Student: How can a small protein hold a surface that mixes acidic side chains, which favor water, with greasy ones, which avoid it?

Tutor: That is the problem at this site on bacterial molybdopterin-guanine dinucleotide biosynthesis protein B. A binder has to cover nonpolar atoms without leaving charges stranded. Every structure and every gain, loss or tie we discuss is a computational estimate, not a measurement.

Student: Here is the target: MKYFAVSGYSNCGKTSLISDIAREMTDRGYKIAIIKHSEHSIITGEKDTDKFLKSGISDVAFWGKDGYILYSRNTVDLNELIARYIDFDFIIIEGGKHIEELPKVWIGAPDSGIKNIVALITGEEKKWNIPTFKRKNISSLVSFLLSL

And here is the starting minibinder, 93 residues long: NPVGPEDVIITLLEKKPERIKALVRIRDGDRVRRFRLRAERERGNIYVLKLLNLLFELTVDGDSITLRVYEKRGDEWVLIVDVRVPYTYRPEQ

This is the structural model for those sequences.
Amino acid sequence: MKYFAVSGYSNCGKTSLISDIAREMTDRGYKIAIIKHSEHSIITGEKDTDKFLKSGISDVAFWGKDGYILYSRNTVDLNELIARYIDFDFIIIEGGKHIEELPKVWIGAPDSGIKNIVALITGEEKKWNIPTFKRKNISSLVSFLLSL
Amino acid sequence: NPVGPEDVIITLLEKKPERIKALVRIRDGDRVRRFRLRAERERGNIYVLKLLNLLFELTVDGDSITLRVYEKRGDEWVLIVDVRVPYTYRPEQ
Repeated sequence: MKYFAVSGYSNCGKTSLISDIAREMTDRGYKIAIIKHSEHSIITGEKDTDKFLKSGISDVAFWGKDGYILYSRNTVDLNELIARYIDFDFIIIEGGKHIEELPKVWIGAPDSGIKNIVALITGEEKKWNIPTFKRKNISSLVSFLLSL
Repeated sequence: NPVGPEDVIITLLEKKPERIKALVRIRDGDRVRRFRLRAERERGNIYVLKLLNLLFELTVDGDSITLRVYEKRGDEWVLIVDVRVPYTYRPEQ
């Protein structure tokens, strides 16, 4: 498995969990890319870049001293975006809970409306038909994800 | 308008018996889609990659590739691209 999502309901700790997974995988020598899914419009947080985008310019680059950021209002499918990172070992998607073909690490109790859950993160002692991990057991979760 | 051979450009970046790496550019109406694919050999000269709701099948036959793309619609895979095109070989350093 080369890509998976971390999903759950609002404020369930997706960003924190992704950071821990990515650090563990990086410590093991894997190259990781992260894609954040959001329903919000693009916001750069840089005043002049936002002005260019608001004026109808579709593509803007911020060229900084330690890197760059590319902004585009051109739409892209998730397939195309994932394919861009083919040379990475794993691509982690934050969100995407309703994308059926996307394997998901789900935070919390499972929801029957969510397809393709491959692992649960929960502190509950209730037993589920899905491989289940406690939040603090990142190493075990990563080992499981590597085995898929 | 269905996707035809004139709408597809394929560049091979890696050509091994067990896998290929390809850049695939598809013009579909007003939209151009770009995929960087690592496809594994299924059998013979046929290489496949599943990427979410898309299934890519690349058959490498001399200096040409037959590209088939299937899209999952419900429980079925629907053929949406079926073209034969020449390819450029540009191996990565």

Following R36→K in the binder's third strand, how does predicted binding compare with the start?

Tutor: It is better, so this mutant becomes the running best. Like arginine, lysine rests against target I86 and forms a salt bridge with target D87. Binder L51 loses a backbone hydrogen bond to target N79, so the contacts don't explain the gain.

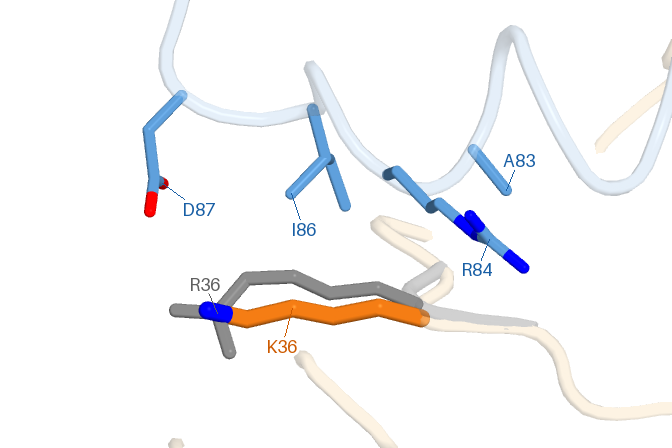
R36→K near target A83, R84, I86 and D87, with the old side chain gray, the new one orange and target residues blue. Throughout, dashed lines are the polar contacts of just the one model drawn; the text follows the consensus of the predictions, so the two can differ.

Student: Does R31→N, in the same strand, raise predicted binding?

Tutor: No, it lowers it. Arginine forms salt bridges with target D77 and E80, while asparagine makes no lasting contact. It probably lacks both the reach and the charge.

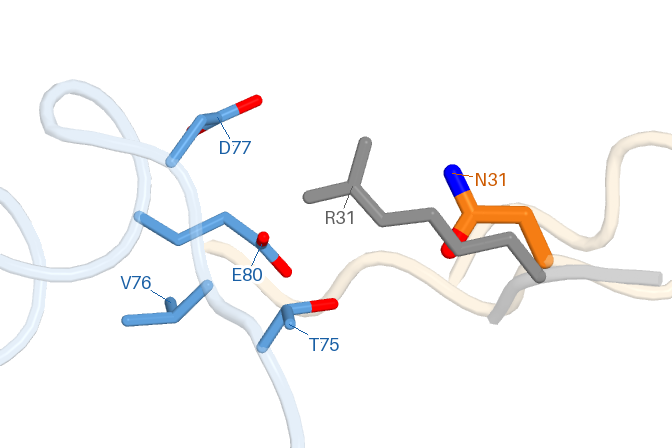
R31→N near target D77 and E80.

Student: Do K36→G and L37→N together leave affinity intact?

Tutor: No, predicted affinity drops. Glycine gains a backbone hydrogen bond with target A83 but gives up lysine's contacts with I86 and D87. Position 37 only grazes target I86 either way. Elsewhere, binder K21 and Y3-facing K50 gain contacts, while L51 loses its packing against target Y3 and I82. Losing the lysine may matter, but the changes can't be separated.

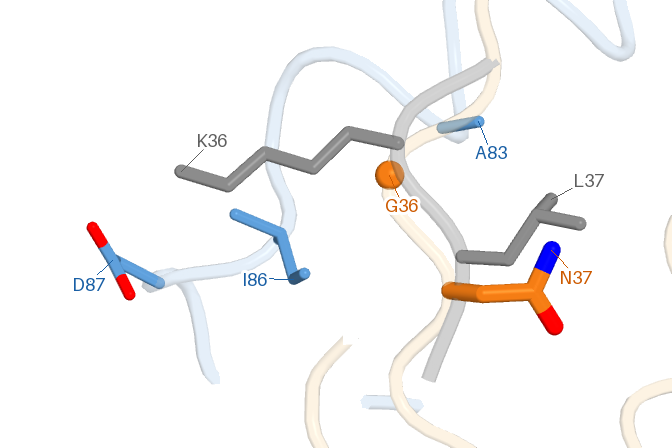
K36→G and L37→N near target A83, I86 and D87.

Student: Up, down or flat: how does R31→M affect predicted binding?

Tutor: Down. Methionine is long and flexible but neutral, and nothing replaces the salt bridges to target D77 and E80. Alongside asparagine, this suggests that length without charge is not enough.

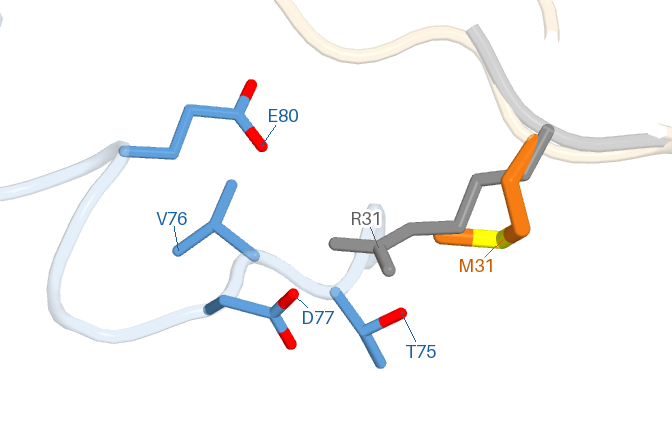
R31→M near target D77 and E80.

Student: What is the expected outcome of R31→Y with K36→V?

Tutor: Likely much impaired, and the binder can't be placed reliably. Neither new side chain can supply the old salt bridges, to target D77 and E80 from position 31 and to D87 from position 36. That combined loss is a plausible cause.

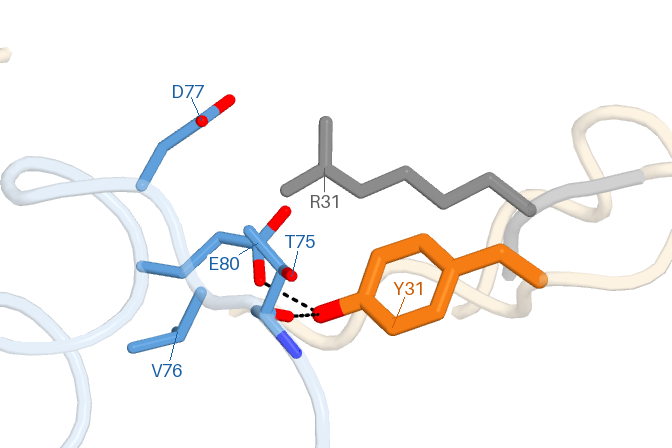
R31→Y near target D77 and E80.

Student: Would K21→R with L52→N strengthen the grip?

Tutor: No, the predicted grip is far weaker, with no trustworthy pose. Arginine keeps the charge that binder K21, in the second strand, offers target D87. Binder L52 sits in a loop, nestling among target Y3, L78, N79, I82, E101 and L102, and its backbone hydrogen-bonds to Y3. A polar amide seems ill-suited to that largely greasy pocket, though it isn't tested alone.

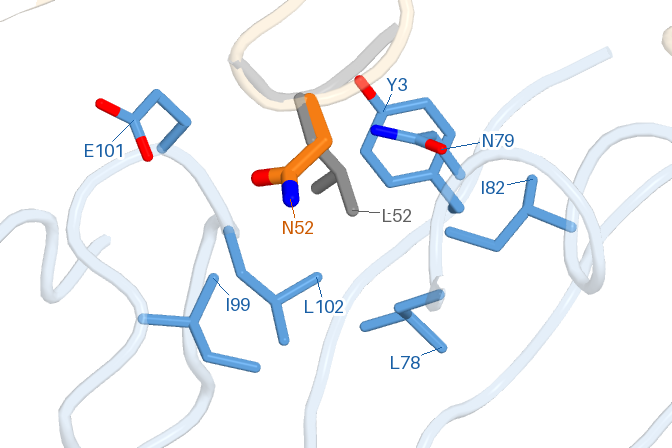
L52→N laid onto the earlier design's pose, among target Y3, L78, I82 and L102.

Student: Following R33→Y and R38→S, how does the binder compare with the running best?

Tutor: It is predicted to bind far worse, and its position is uncertain. In the running best, R33 pairs with target D77 and lies against E80, while R38 touches target I86 and hydrogen-bonds to its backbone. The mutant removes positive charge at both ends of the third strand's contact, which may be too much beside an acidic surface.

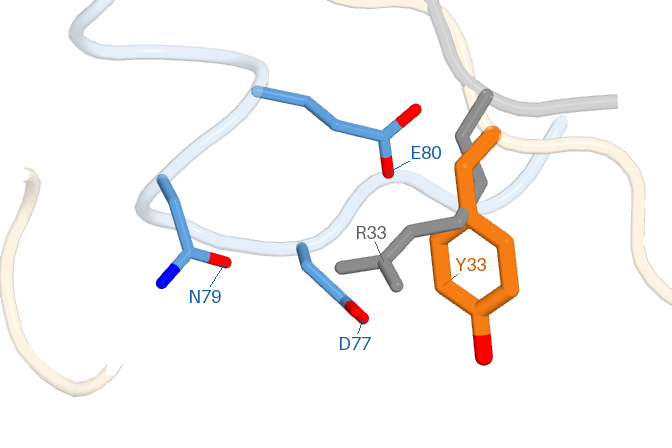
R33→Y near target D77, N79 and E80.

Student: Do R31→K and L52→F raise binding?

Tutor: No, they lower it sharply in the prediction, and no dependable pose emerges. Lysine keeps the charge facing target D77 and E80, and phenylalanine keeps position 52 greasy. Shape may therefore matter too: the ring could crowd the pocket, or lysine could fail to span both acids.

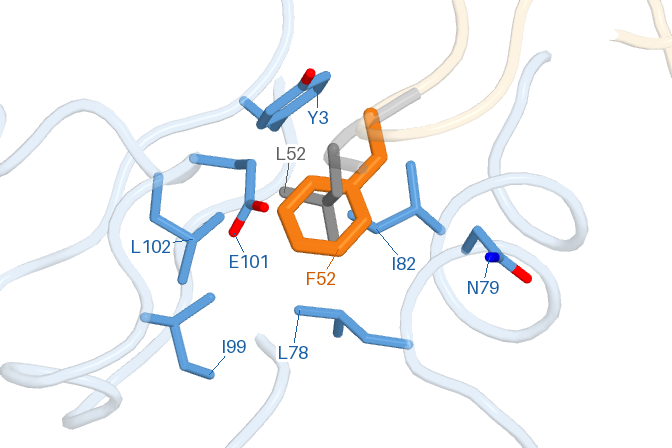
L52→F among target Y3, L78, I82 and L102.

Student: Does affinity survive K36→E with L52→V?

Tutor: No, predicted affinity falls steeply, leaving the pose unresolved. Glutamate puts a negative charge where lysine paired with target D87, and valine is shorter than the leucine that fills the pocket. Repulsion, poor filling or both could be responsible.

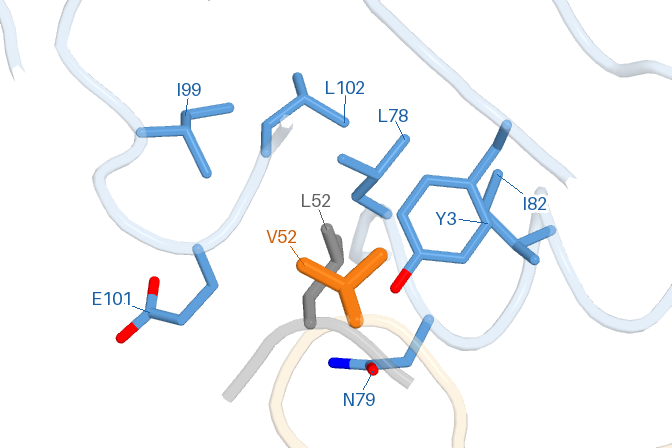
L52→V among target Y3, L78, I82 and L102.

Student: Up, down or flat for R33→Q with K50→F?

Tutor: Down, as modelled. Glutamine still lies against target E80, but its link to D77 is a hydrogen bond instead of a salt bridge. Binder R31 also loses its pairing with E80. Position 50, in the fourth strand, only brushes target Y3 before and after. Weaker charge pairing is the likelier explanation, though it isn't isolated.

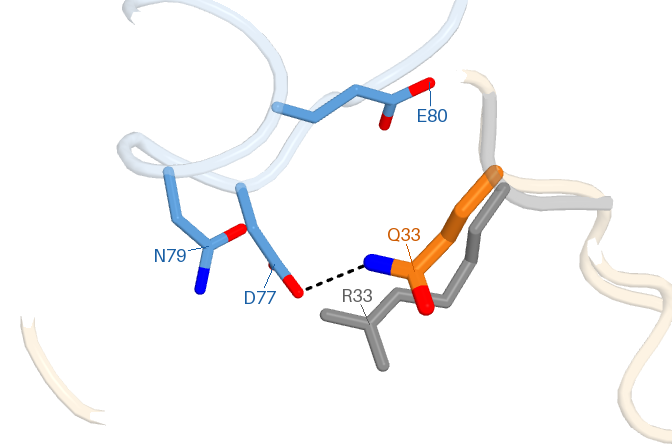
R33→Q near target D77, N79 and E80.

Student: What is expected from R34→A with L58→F?

Tutor: Likely improved, and both changes go into the running best. Position 34 has only glancing contact with target E80 as either residue, and position 58, in the fifth strand, has no lasting target contact. The interface offers no explanation, and neither change can take the credit alone.

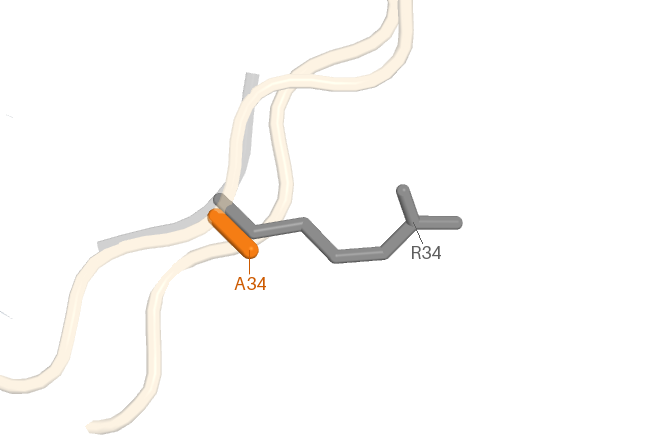
R34→A, with no target residue close enough to be drawn.

Student: Would R31→Y with R38→D tighten the hold?

Tutor: No, the computed hold is much weaker. Tyrosine loses the salt bridges to target D77 and E80. Aspartate still touches target I86, but loses the hydrogen bond to its backbone and the salt bridge R38 makes with D87 in the running best. Binder R33 also lets go of E80, although A34 gains a backbone hydrogen bond there. Stripping positive charge and adding an acid near D87 probably outweighs that gain.

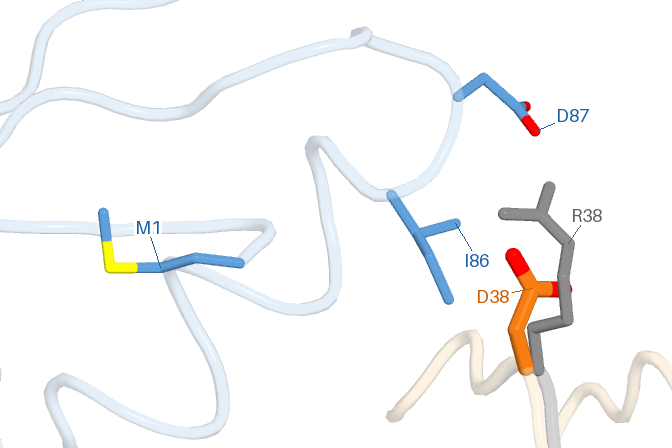
R38→D near target M1, I86 and D87.

Student: Following A34→R and L52→T, how does binding compare with the running best?

Tutor: It is predicted to be far worse, without a credible pose. Arginine at 34 was compatible with binding in earlier models, so suspicion falls on threonine. Being short and partly polar, it would poorly replace leucine against target L78, I82 and L102.

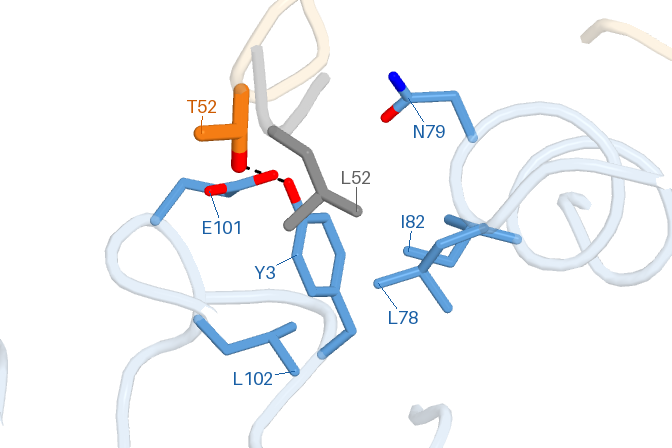
L52→T among target Y3, L78, I82 and L102.

Student: Do F35→W and K50→Y raise predicted binding?

Tutor: They do, and this mutant becomes the running best. In the third strand, phenylalanine rests on target N79, E80 and A83. Tryptophan keeps the packing on E80 and A83 and hydrogen-bonds to N79, which its ring NH makes chemically plausible. Tyrosine, like lysine, only skims target Y3, while binder K72 now rests against target E101. The new hydrogen bond may help, but the gain belongs to the pair.

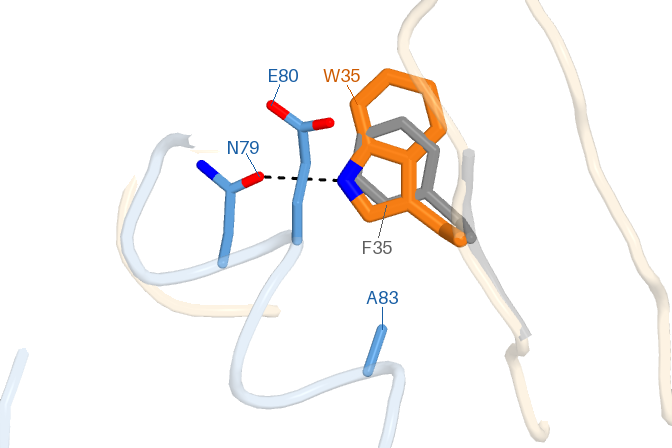
F35→W near target N79, E80 and A83.

Student: Do L52→A and K72→M leave affinity intact?

Tutor: No, predicted affinity drops greatly, and the placement is unreliable. Alanine would leave most of leucine's pocket empty. Methionine removes the charge from binder K72, in the sixth strand beside target E101. Either could contribute, though the pocket loss fits the other mutants at position 52.

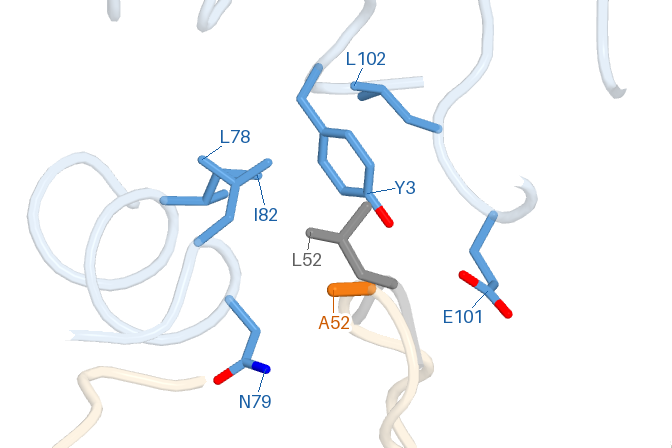
L52→A laid onto the earlier design's pose, among target Y3, L78, I82 and L102.

Student: Up, down or flat for L37→Y?

Tutor: Far down in the prediction, with no convincing pose. Leucine hardly meets target A83 and I86, so its contacts don't explain this. It may support the strand that presents binder K36 and R38, a job a bulky, partly polar ring could do badly.

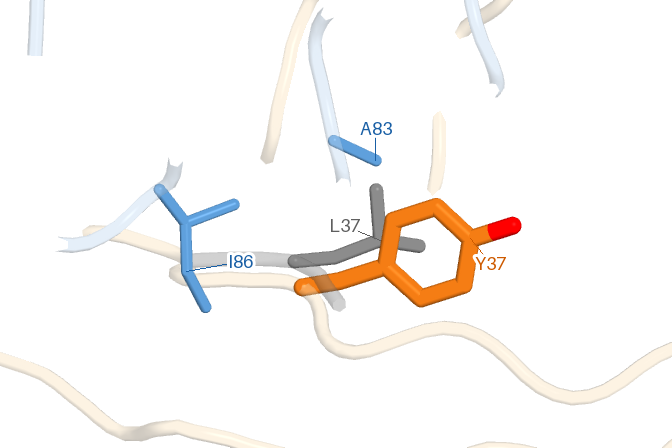
L37→Y near target A83 and I86.

Student: Which design is best overall?

Tutor: The one carrying R34→A, F35→W, R36→K, K50→Y and L58→F. It is predicted to bind far better than the start, with a confidently modelled interface.

Its sequence is: NPVGPEDVIITLLEKKPERIKALVRIRDGDRVRAWKLRAERERGNIYVLYLLNLLFEFTVDGDSITLRVYEKRGDEWVLIVDVRVPYTYRPEQ

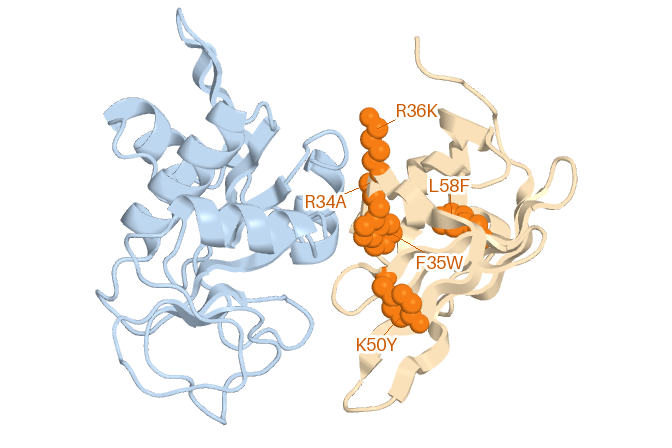
The final complex, with the target pale blue, the binder pale orange and side chains that differ from the start as orange spheres.

Student: So what does this target want from a binder?

Tutor: The predictions favor long, positive side chains facing its acids: binder R31 and R33 for target D77 and E80, and binder K21, K36 and R38 for target D87. The evidence is cleanest at 31, where neutral replacements alone lower predicted binding.

They also favor leucine at binder position 52, in the pocket lined by target Y3, L78, I82 and L102, with binder L51 packing alongside. Every mutant replacing L52 fares far worse, although each carries a second change. Around target N79, the best model uses hydrogen bonds from binder W35 and N53, plus packing from L54.

The predictions argue against neutralizing the charged contacts, placing acids near target D87, or making position 52 smaller, bulkier or polar. They also favor keeping binder L37 over tyrosine, even though it scarcely meets the target.